# Fitting a helical minibinder to a glutaredoxin domain

An exposed hydrophobic patch bordered by polar and charged groups poses a double problem: a binder must cover the nonpolar side chains closely without stranding their polar neighbours away from water. The glutaredoxin domain of Drosophila melanogaster CG12206, a glutaredoxin domain-containing cysteine-rich protein, presented such a site to an 82-residue minibinder.

Target sequence: NVKNYMEKDVGKVVLYTTSMGIIRDTYAKCANVKKILRTLLIKFEERDIFMSVEYQQEMRERMQDETIRVPQLFVEGQLIGDANIVERLNESGELRQLLRPYKSIA

Starting binder sequence: MTKEERKRLLLEVIEREFGEVARRAPGGLSPEEKSMLRQFAVIAAGAFGEKPGSAAEIRRKVRQVARDAAAYIEYYRRRKAQ

Here is the predicted structure of the unmutated complex.
């Protein structure tokens, strides 16, 4: 239920990702998004889909798509986008503005 | 070949190549190792499914990932045996 995820993710920045490097391009994209968030000092929850049927199922429900694609960034339960979108928002300065409330240091 | 036909081919090739990894594994795969292989297939389907490319590119990419999956399982076995 998409509505339940919005309630569960109140106040959170959530990144669905994989730490598994077998698909090198996907791993690099995940690593790059994590690096961006860390450089901006954002407090975020990483949900690694490798070996997690639960995270994969919630991604399918939230994305309305049976195919799992990582990384995917969510803020307050709302989909922001994949690596390409996050990178573009970062380059424009918009990501910093969007995520300012979630910096790890107040 | 339509985009949908290429996606279907991708899934078929993934099933075939990863099935070969399971079949060739020395001593057969444990339930945990089978689960790892299935998860690699999930990630590959997502990574390659948006832009599958030609049939030849699909087969080449999937074969390489399947080889890497087999190597990872071998590495996992060595770490577990220590």
């Amino acid at each position: 239920n998409v509505k339940n995820y919005m309630e569960k993710d109140v106040g959170k920045v959530v990144l669905y990702t994989t730490s598994m490097g077998i698909i090198r391009d996907t791993y690099a994209k995940c690593a790059n998004v994590k690096k961006i968030l860390r450089t901006l000092l954002i407090k975020f929850e990483e949900r690694d889909i490798f070996m997690s049927v639960e995270y994969q199922q919630e991604m399918r429900e939230r994305m309305q798509d049976e195919t799992i694609r990582v990384p995917q960034l969510f803020v307050e339960g709302q989909l922001i986008g994949d690596a390409n979108i996050v990178e573009r928002l970062n380059e424009s300065g918009e990501l910093r503005q969007l995520l300012r409330p979630y910096k790890s240091i107040a | 070949m339509t985009k949908e036909e290429r996606k279907r081919l991708l899934l078929e090739v993934i099933e075939r190549e990863f099935g070969e990894v399971a079949r060739r594994a020395p001593g057969g795969l444990s339930p945990e190792e089978k689960s790892m292989l299935r998860q690699f297939a999930v990630i590959a389907a997502g990574a390659f499914g948006e832009k599958p490319g030609s049939a030849a590119e699909i087969r080449r990419k999937v074969r390489q990932v399947a080889r890497d999956a087999a190597a990872y399982i071998e590495y996992y076995r060595r770490r577990k045996a220590q």

All structures and changes in binding described here came from computation, not experiment.

In the starting model, helix 2 of the binder laid Met36, Gln39, Phe40, Val42, Ile43 and Phe48 across a surface formed by target Met20, Ile22, Ile23, Ile49, Phe50, Met51 and Ile68. Helix 3 added binder Val65, Asp68 and Tyr72.

## 1. V65S

Of the starting design and the V65S mutant, the better predicted binder was the starting design. Binder Val65, on helix 3, had rested against target Ile22 and Ile23, whereas the mutant could not be placed reliably. A small, polar serine probably made a poor cover for these isoleucines.

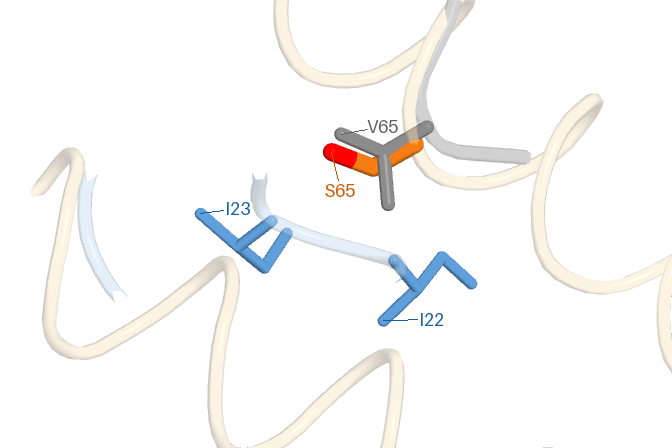
V65S overlaid on the earlier pose, with the old side chain gray, the new one orange, and target Ile22 and Ile23 blue. These views use one predicted model apiece and draw its polar contacts as dashes; the text goes by what most predictions agree on, which may be fewer bonds.

## 2. A47M

In this binder, A47M reduced predicted binding. Ala47, on binder helix 2, had only grazed target Ile23 and Thr26. A longer side chain can fill a gap, but no dependable complex emerged with methionine, suggesting that there was little room to fill.

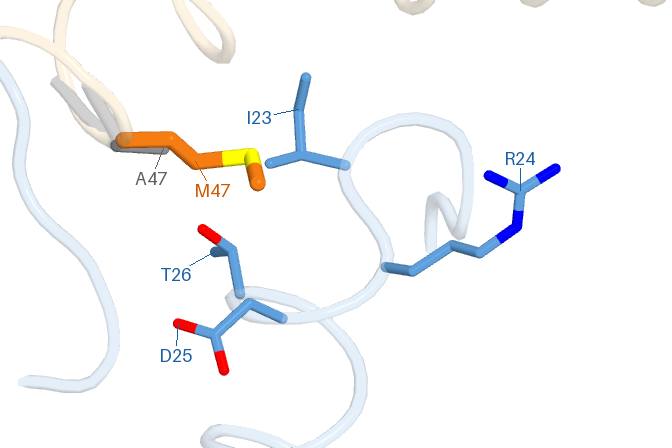
A47M overlaid on the earlier pose, beside target Ile23, Arg24, Asp25 and Thr26.

## 3. G46D

The G46D mutant, modelled against the target, showed a loss in affinity. Gly46 of binder helix 2 had lain just within reach of the target loop bearing Thr67, Ile68 and Arg69. The mutant's position was uncertain. Although aspartate can pair with arginine, the cost of fitting a charged group against this loop may have outweighed any attraction.

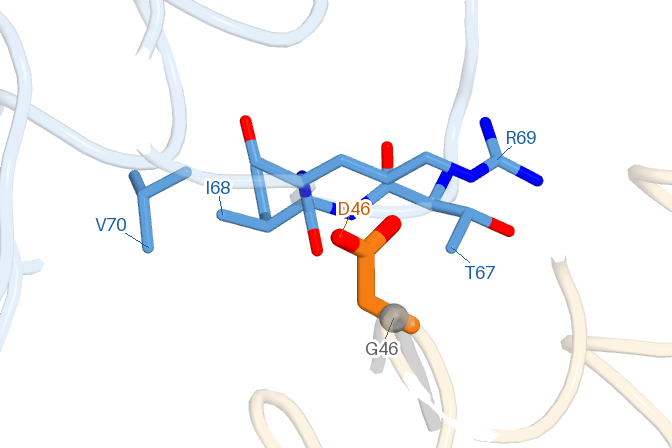
G46D overlaid on the earlier pose, near target Thr67, Ile68, Arg69 and Val70.

## 4. V42I

The computed affinity of V42I declined relative to the starting design. Binder Val42, on helix 2, had met target Ile68. Isoleucine is only one carbon larger, so the loss hinted at a tight fit, though the mutant gave no trustworthy structure to confirm it.

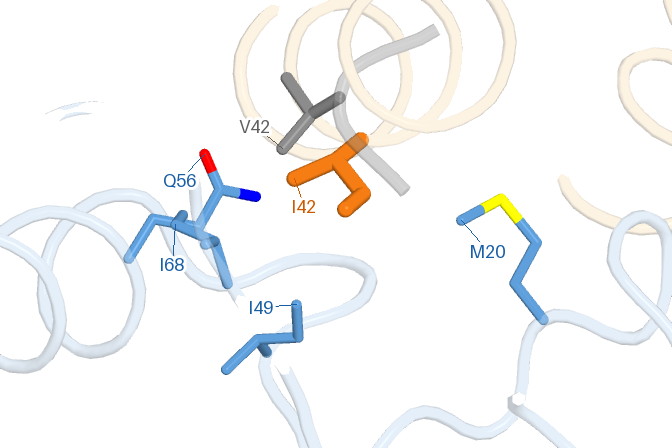
V42I with target Met20, Ile49, Gln56 and Ile68.

## 5. M36I

For the M36I mutant, predicted affinity fell. Met36, early in binder helix 2, had leaned on target Met51, and the mutant's contacts could not be assigned. The shorter, branched isoleucine may have lacked methionine's reach and flexibility.

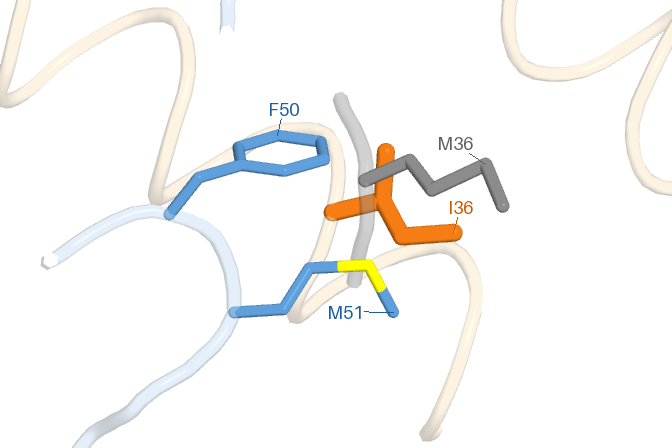
M36I beside target Phe50 and Met51.

## 6. A44S

With A44S, modelled affinity worsened. Binder Ala44, on helix 2, had brushed target Ile23, and the mutant had no well-defined binding mode. Serine plausibly put a hydroxyl in nonpolar surroundings that offered no hydrogen bond in return.

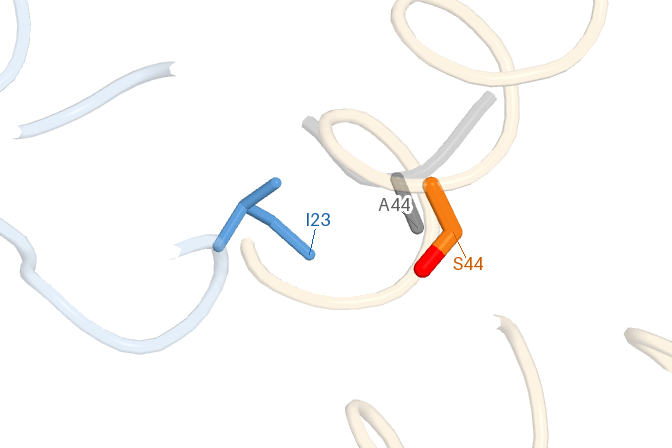
A44S overlaid on the earlier pose, next to target Ile23.

## 7. G46S

Between the starting design and G46S, the prediction favored the starting design. Binder Gly46 had skirted target Thr67, Ile68 and Arg69, but the serine mutant could not be positioned with confidence. Since neutral serine lost ground as aspartate had, crowding seemed a likelier explanation than charge alone.

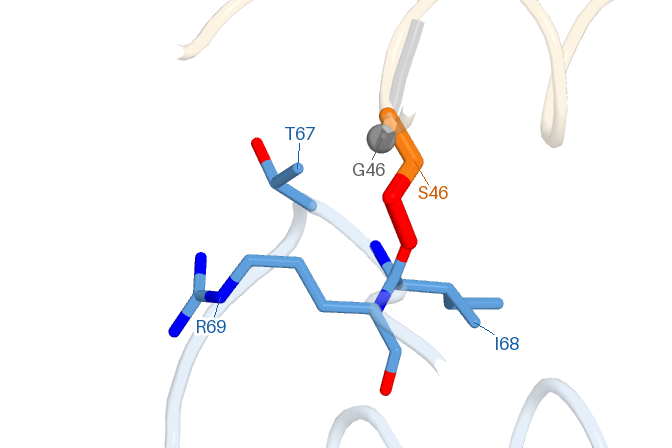
G46S beside target Thr67, Ile68 and Arg69.

## 8. A47L

A47L was predicted to weaken binding. The light contact of binder Ala47 with target Ile23 and Thr26 gave way to an uncertain arrangement. Leucine and methionine both suit helices, so their shared result pointed toward excess bulk.

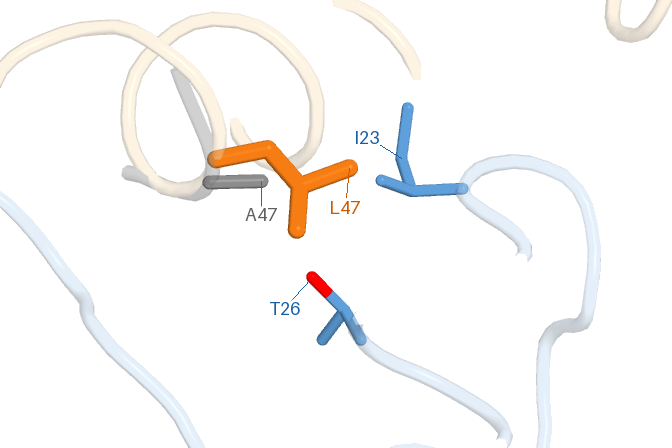
A47L overlaid on the earlier pose, with target Ile23 and Thr26.

## 9. P26G

P26G brought a computed loss in affinity, leaving the starting sequence as the best design so far. Binder Pro26 sat in a loop and had no persistent contact with the target, and the mutant yielded no reliable complex. Contacts did not explain the result, although glycine may have loosened a loop that proline had restrained.

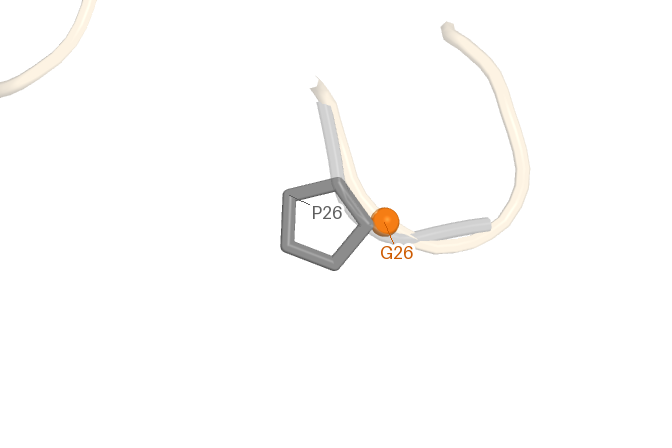
P26G overlaid on the earlier pose, with no target residue near enough to draw.

## 10. F40I

The predicted affinity of F40I improved greatly over the starting design, and the mutation was carried forward. Phe40, in the middle of binder helix 2, had contacted target Met20, Ile22 and Phe50. Ile40 kept Met20 and Ile22, while binder Ile43 and Tyr72 now reached target Phe50. Replacing the bulky ring with a compact, branched side chain may have let both helices settle more closely.

The gain came even though binder Gln39 lost contact with target Met51 and binder Glu50 approached the like-charged target Asp82.

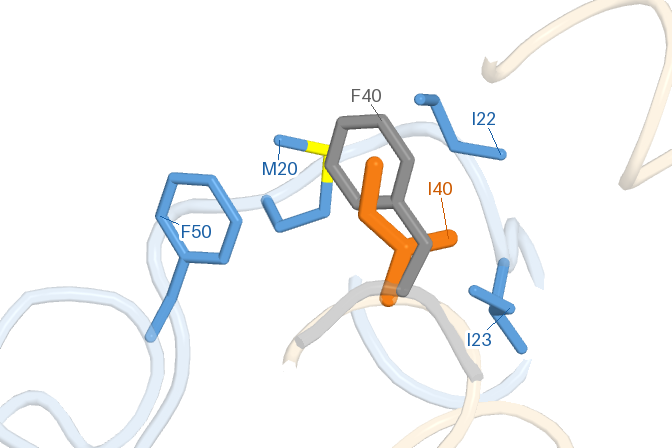
F40I among target Met20, Ile22, Ile23 and Phe50.

## 11. I40L

For I40L, expected affinity dropped relative to the best design so far, now the F40I mutant. Leucine still touched target Met20 and Ile22, but binder Ile43 lost target Met20 and binder Tyr72 lost target Phe50. Leucine and isoleucine are isomers, which implicated shape. Branching at the β-carbon, absent from both leucine and phenylalanine, apparently helped the neighbouring side chains to seat.

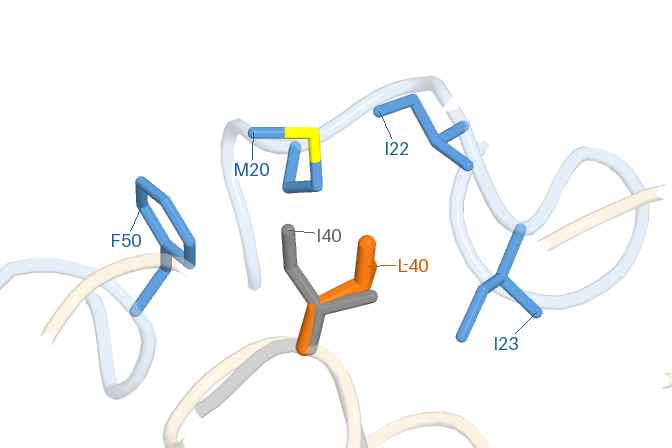
I40L among target Met20, Ile22, Ile23 and Phe50.

## 12. G46S

When G46S was made in the F40I background, predicted affinity worsened sharply. Binder Gly46 had again lain lightly against target Thr67, Ile68 and Arg69, and serine again left the complex poorly defined. The change at position 40 had seemingly opened no room beside this loop.

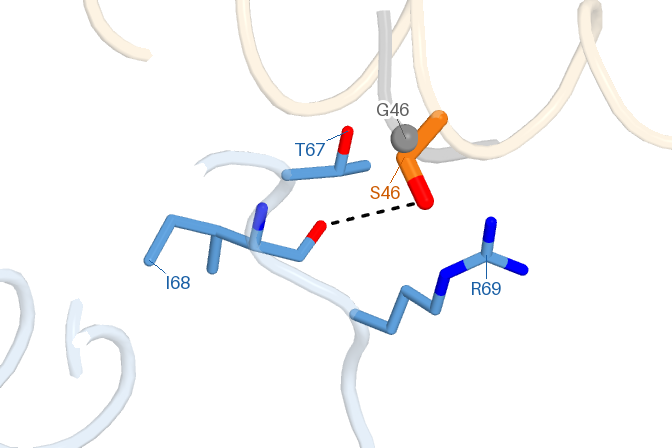
G46S with target Thr67, Ile68 and Arg69.

## 13. Q39N

Of the best design so far and its Q39N mutant, the better predicted binder was the mutant, which was retained. Gln39 of binder helix 2 had lain against target Phe50 and hydrogen-bonded to target Gln56. Asn39 preserved these interactions and added a hydrogen bond to the backbone of Phe50. Being one methylene shorter probably placed the amide where it could engage the target's main chain as well.

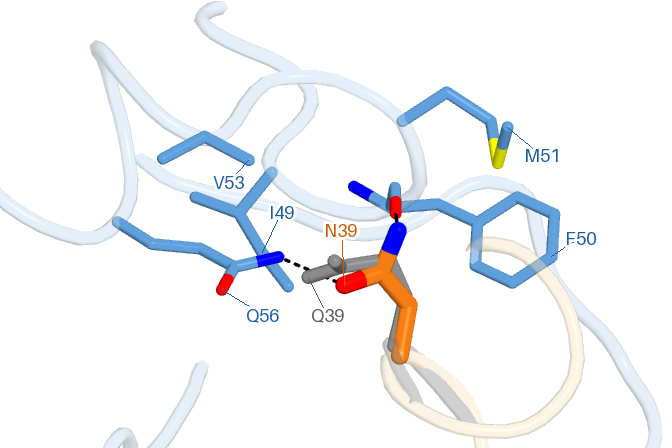
Q39N with target Ile49, Phe50, Met51, Val53 and Gln56.

## 14. V42W

In this binder, V42W greatly reduced predicted binding. Binder Val42 had fitted against target Ile68, whereas no credible placement was found with tryptophan. Together with the earlier isoleucine result, this suggested a space too confined for side chains larger than valine.

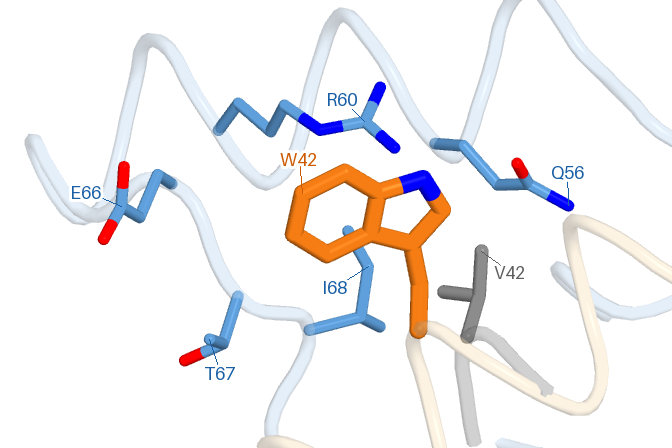
V42W near target Gln56, Arg60, Glu66, Thr67 and Ile68.

## 15. S35Q

The S35Q mutant showed a computed gain in affinity and became the best design so far. Ser35, early in binder helix 2, had made no lasting contact, but Gln35 reached target Val53. Binder Val42 also gained contact with target Gln56, and binder Ile43 with target Thr18. The longer side chain appeared to extend the interface through packing, since no new hydrogen bond was seen.

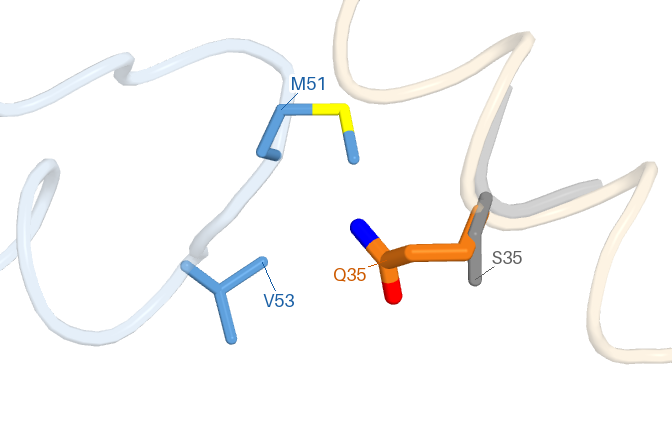
S35Q beside target Met51 and Val53.

## 16. E50D

The modelled affinity of E50D was on par with the best design so far, and the mutation was not kept. At the end of binder helix 2, Glu50 and Asp50 each lay against target Arg69 and formed a salt bridge with it. The flexible arginine could presumably accommodate either length. The mutant lost the salt bridge between binder Lys51 and target Asp25 at no evident net cost.

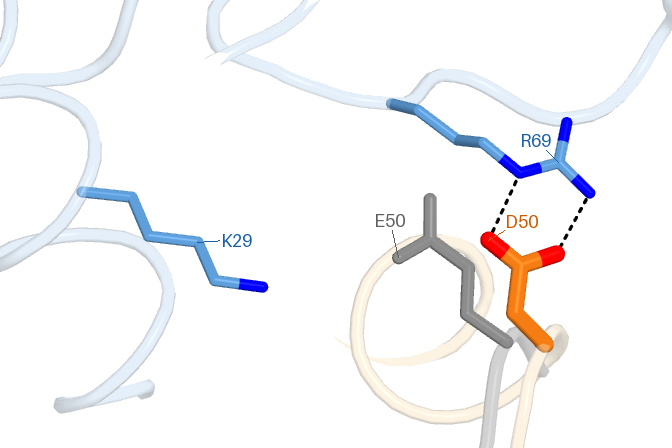
E50D with target Lys29 and Arg69.

## 17. I43E

For I43E, predicted affinity fell below that of the best design so far. Ile43 of binder helix 2 had nestled among target Thr18, Met20, Ile23, Thr26, Ile49 and Phe50. Glutamate hydrogen-bonded to Thr18 but stayed in contact only with that residue, Met20 and Ile49.

Elsewhere, binder Ile40 lost the contact it had by then regained with target Phe50, binder Val42 parted from target Gln56, and binder Ala44 from target Ile23. The hydrogen bond probably could not repay the lost packing and the cost of burying a carboxylate.

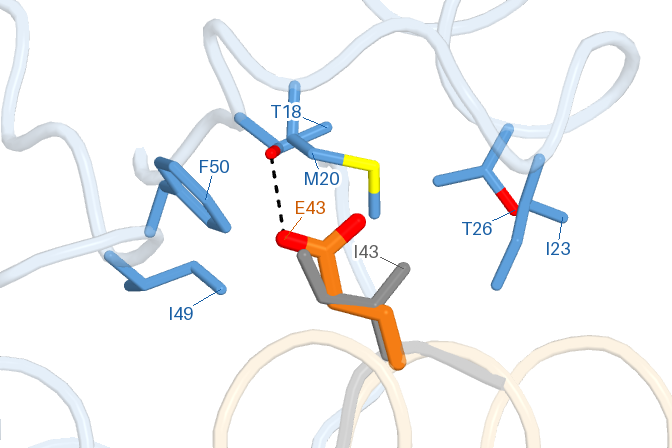
I43E among target Thr18, Met20, Ile23, Thr26, Ile49 and Phe50.

## What this target wants from a binder

The best design overall was S35Q+Q39N+F40I. It was predicted to bind far better than the starting design, and its interface was modelled with confidence.

Final binder sequence: MTKEERKRLLLEVIEREFGEVARRAPGGLSPEEKQMLRNIAVIAAGAFGEKPGSAAEIRRKVRQVARDAAAYIEYYRRRKAQ

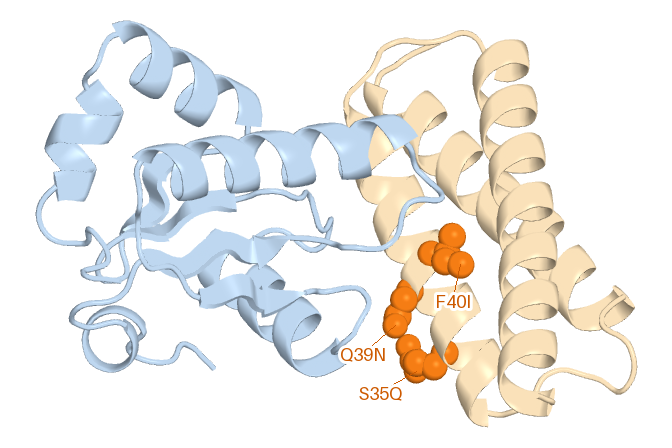
The final complex, with the target pale blue, the binder pale orange, and the side chains changed by S35Q+Q39N+F40I as orange spheres.

The predictions favored an aliphatic centre on binder helix 2, with isoleucines at positions 40 and 43 covering the patch around target Met20, Ile22, Ile23 and Phe50, and valine at 42 against target Ile68. Binder Met36 and Tyr72 flanked target Phe50 in the final model, while binder Val65 supplied nonpolar cover for target Ile23.

At the rim, they favored polar side chains of suitable length: glutamine at binder position 35 to reach target Val53, and asparagine at 39 to hydrogen-bond with target Gln56 and the Phe50 backbone. Either acidic residue served at binder position 50, opposite target Arg69.

The predictions disfavored added bulk at binder Val42, Gly46 and Ala47, polar replacements for Ile43, Ala44 and Val65, leucine or phenylalanine at 40, isoleucine at 36, and glycine in place of Pro26. Many of those mutants gave no reliable structure, so the preferences were clearer than their causes. Overall, the models favored a closely fitted hydrophobic centre, small residues where the helix passed the target's loops, and hydrogen bonds and charges kept to the edge.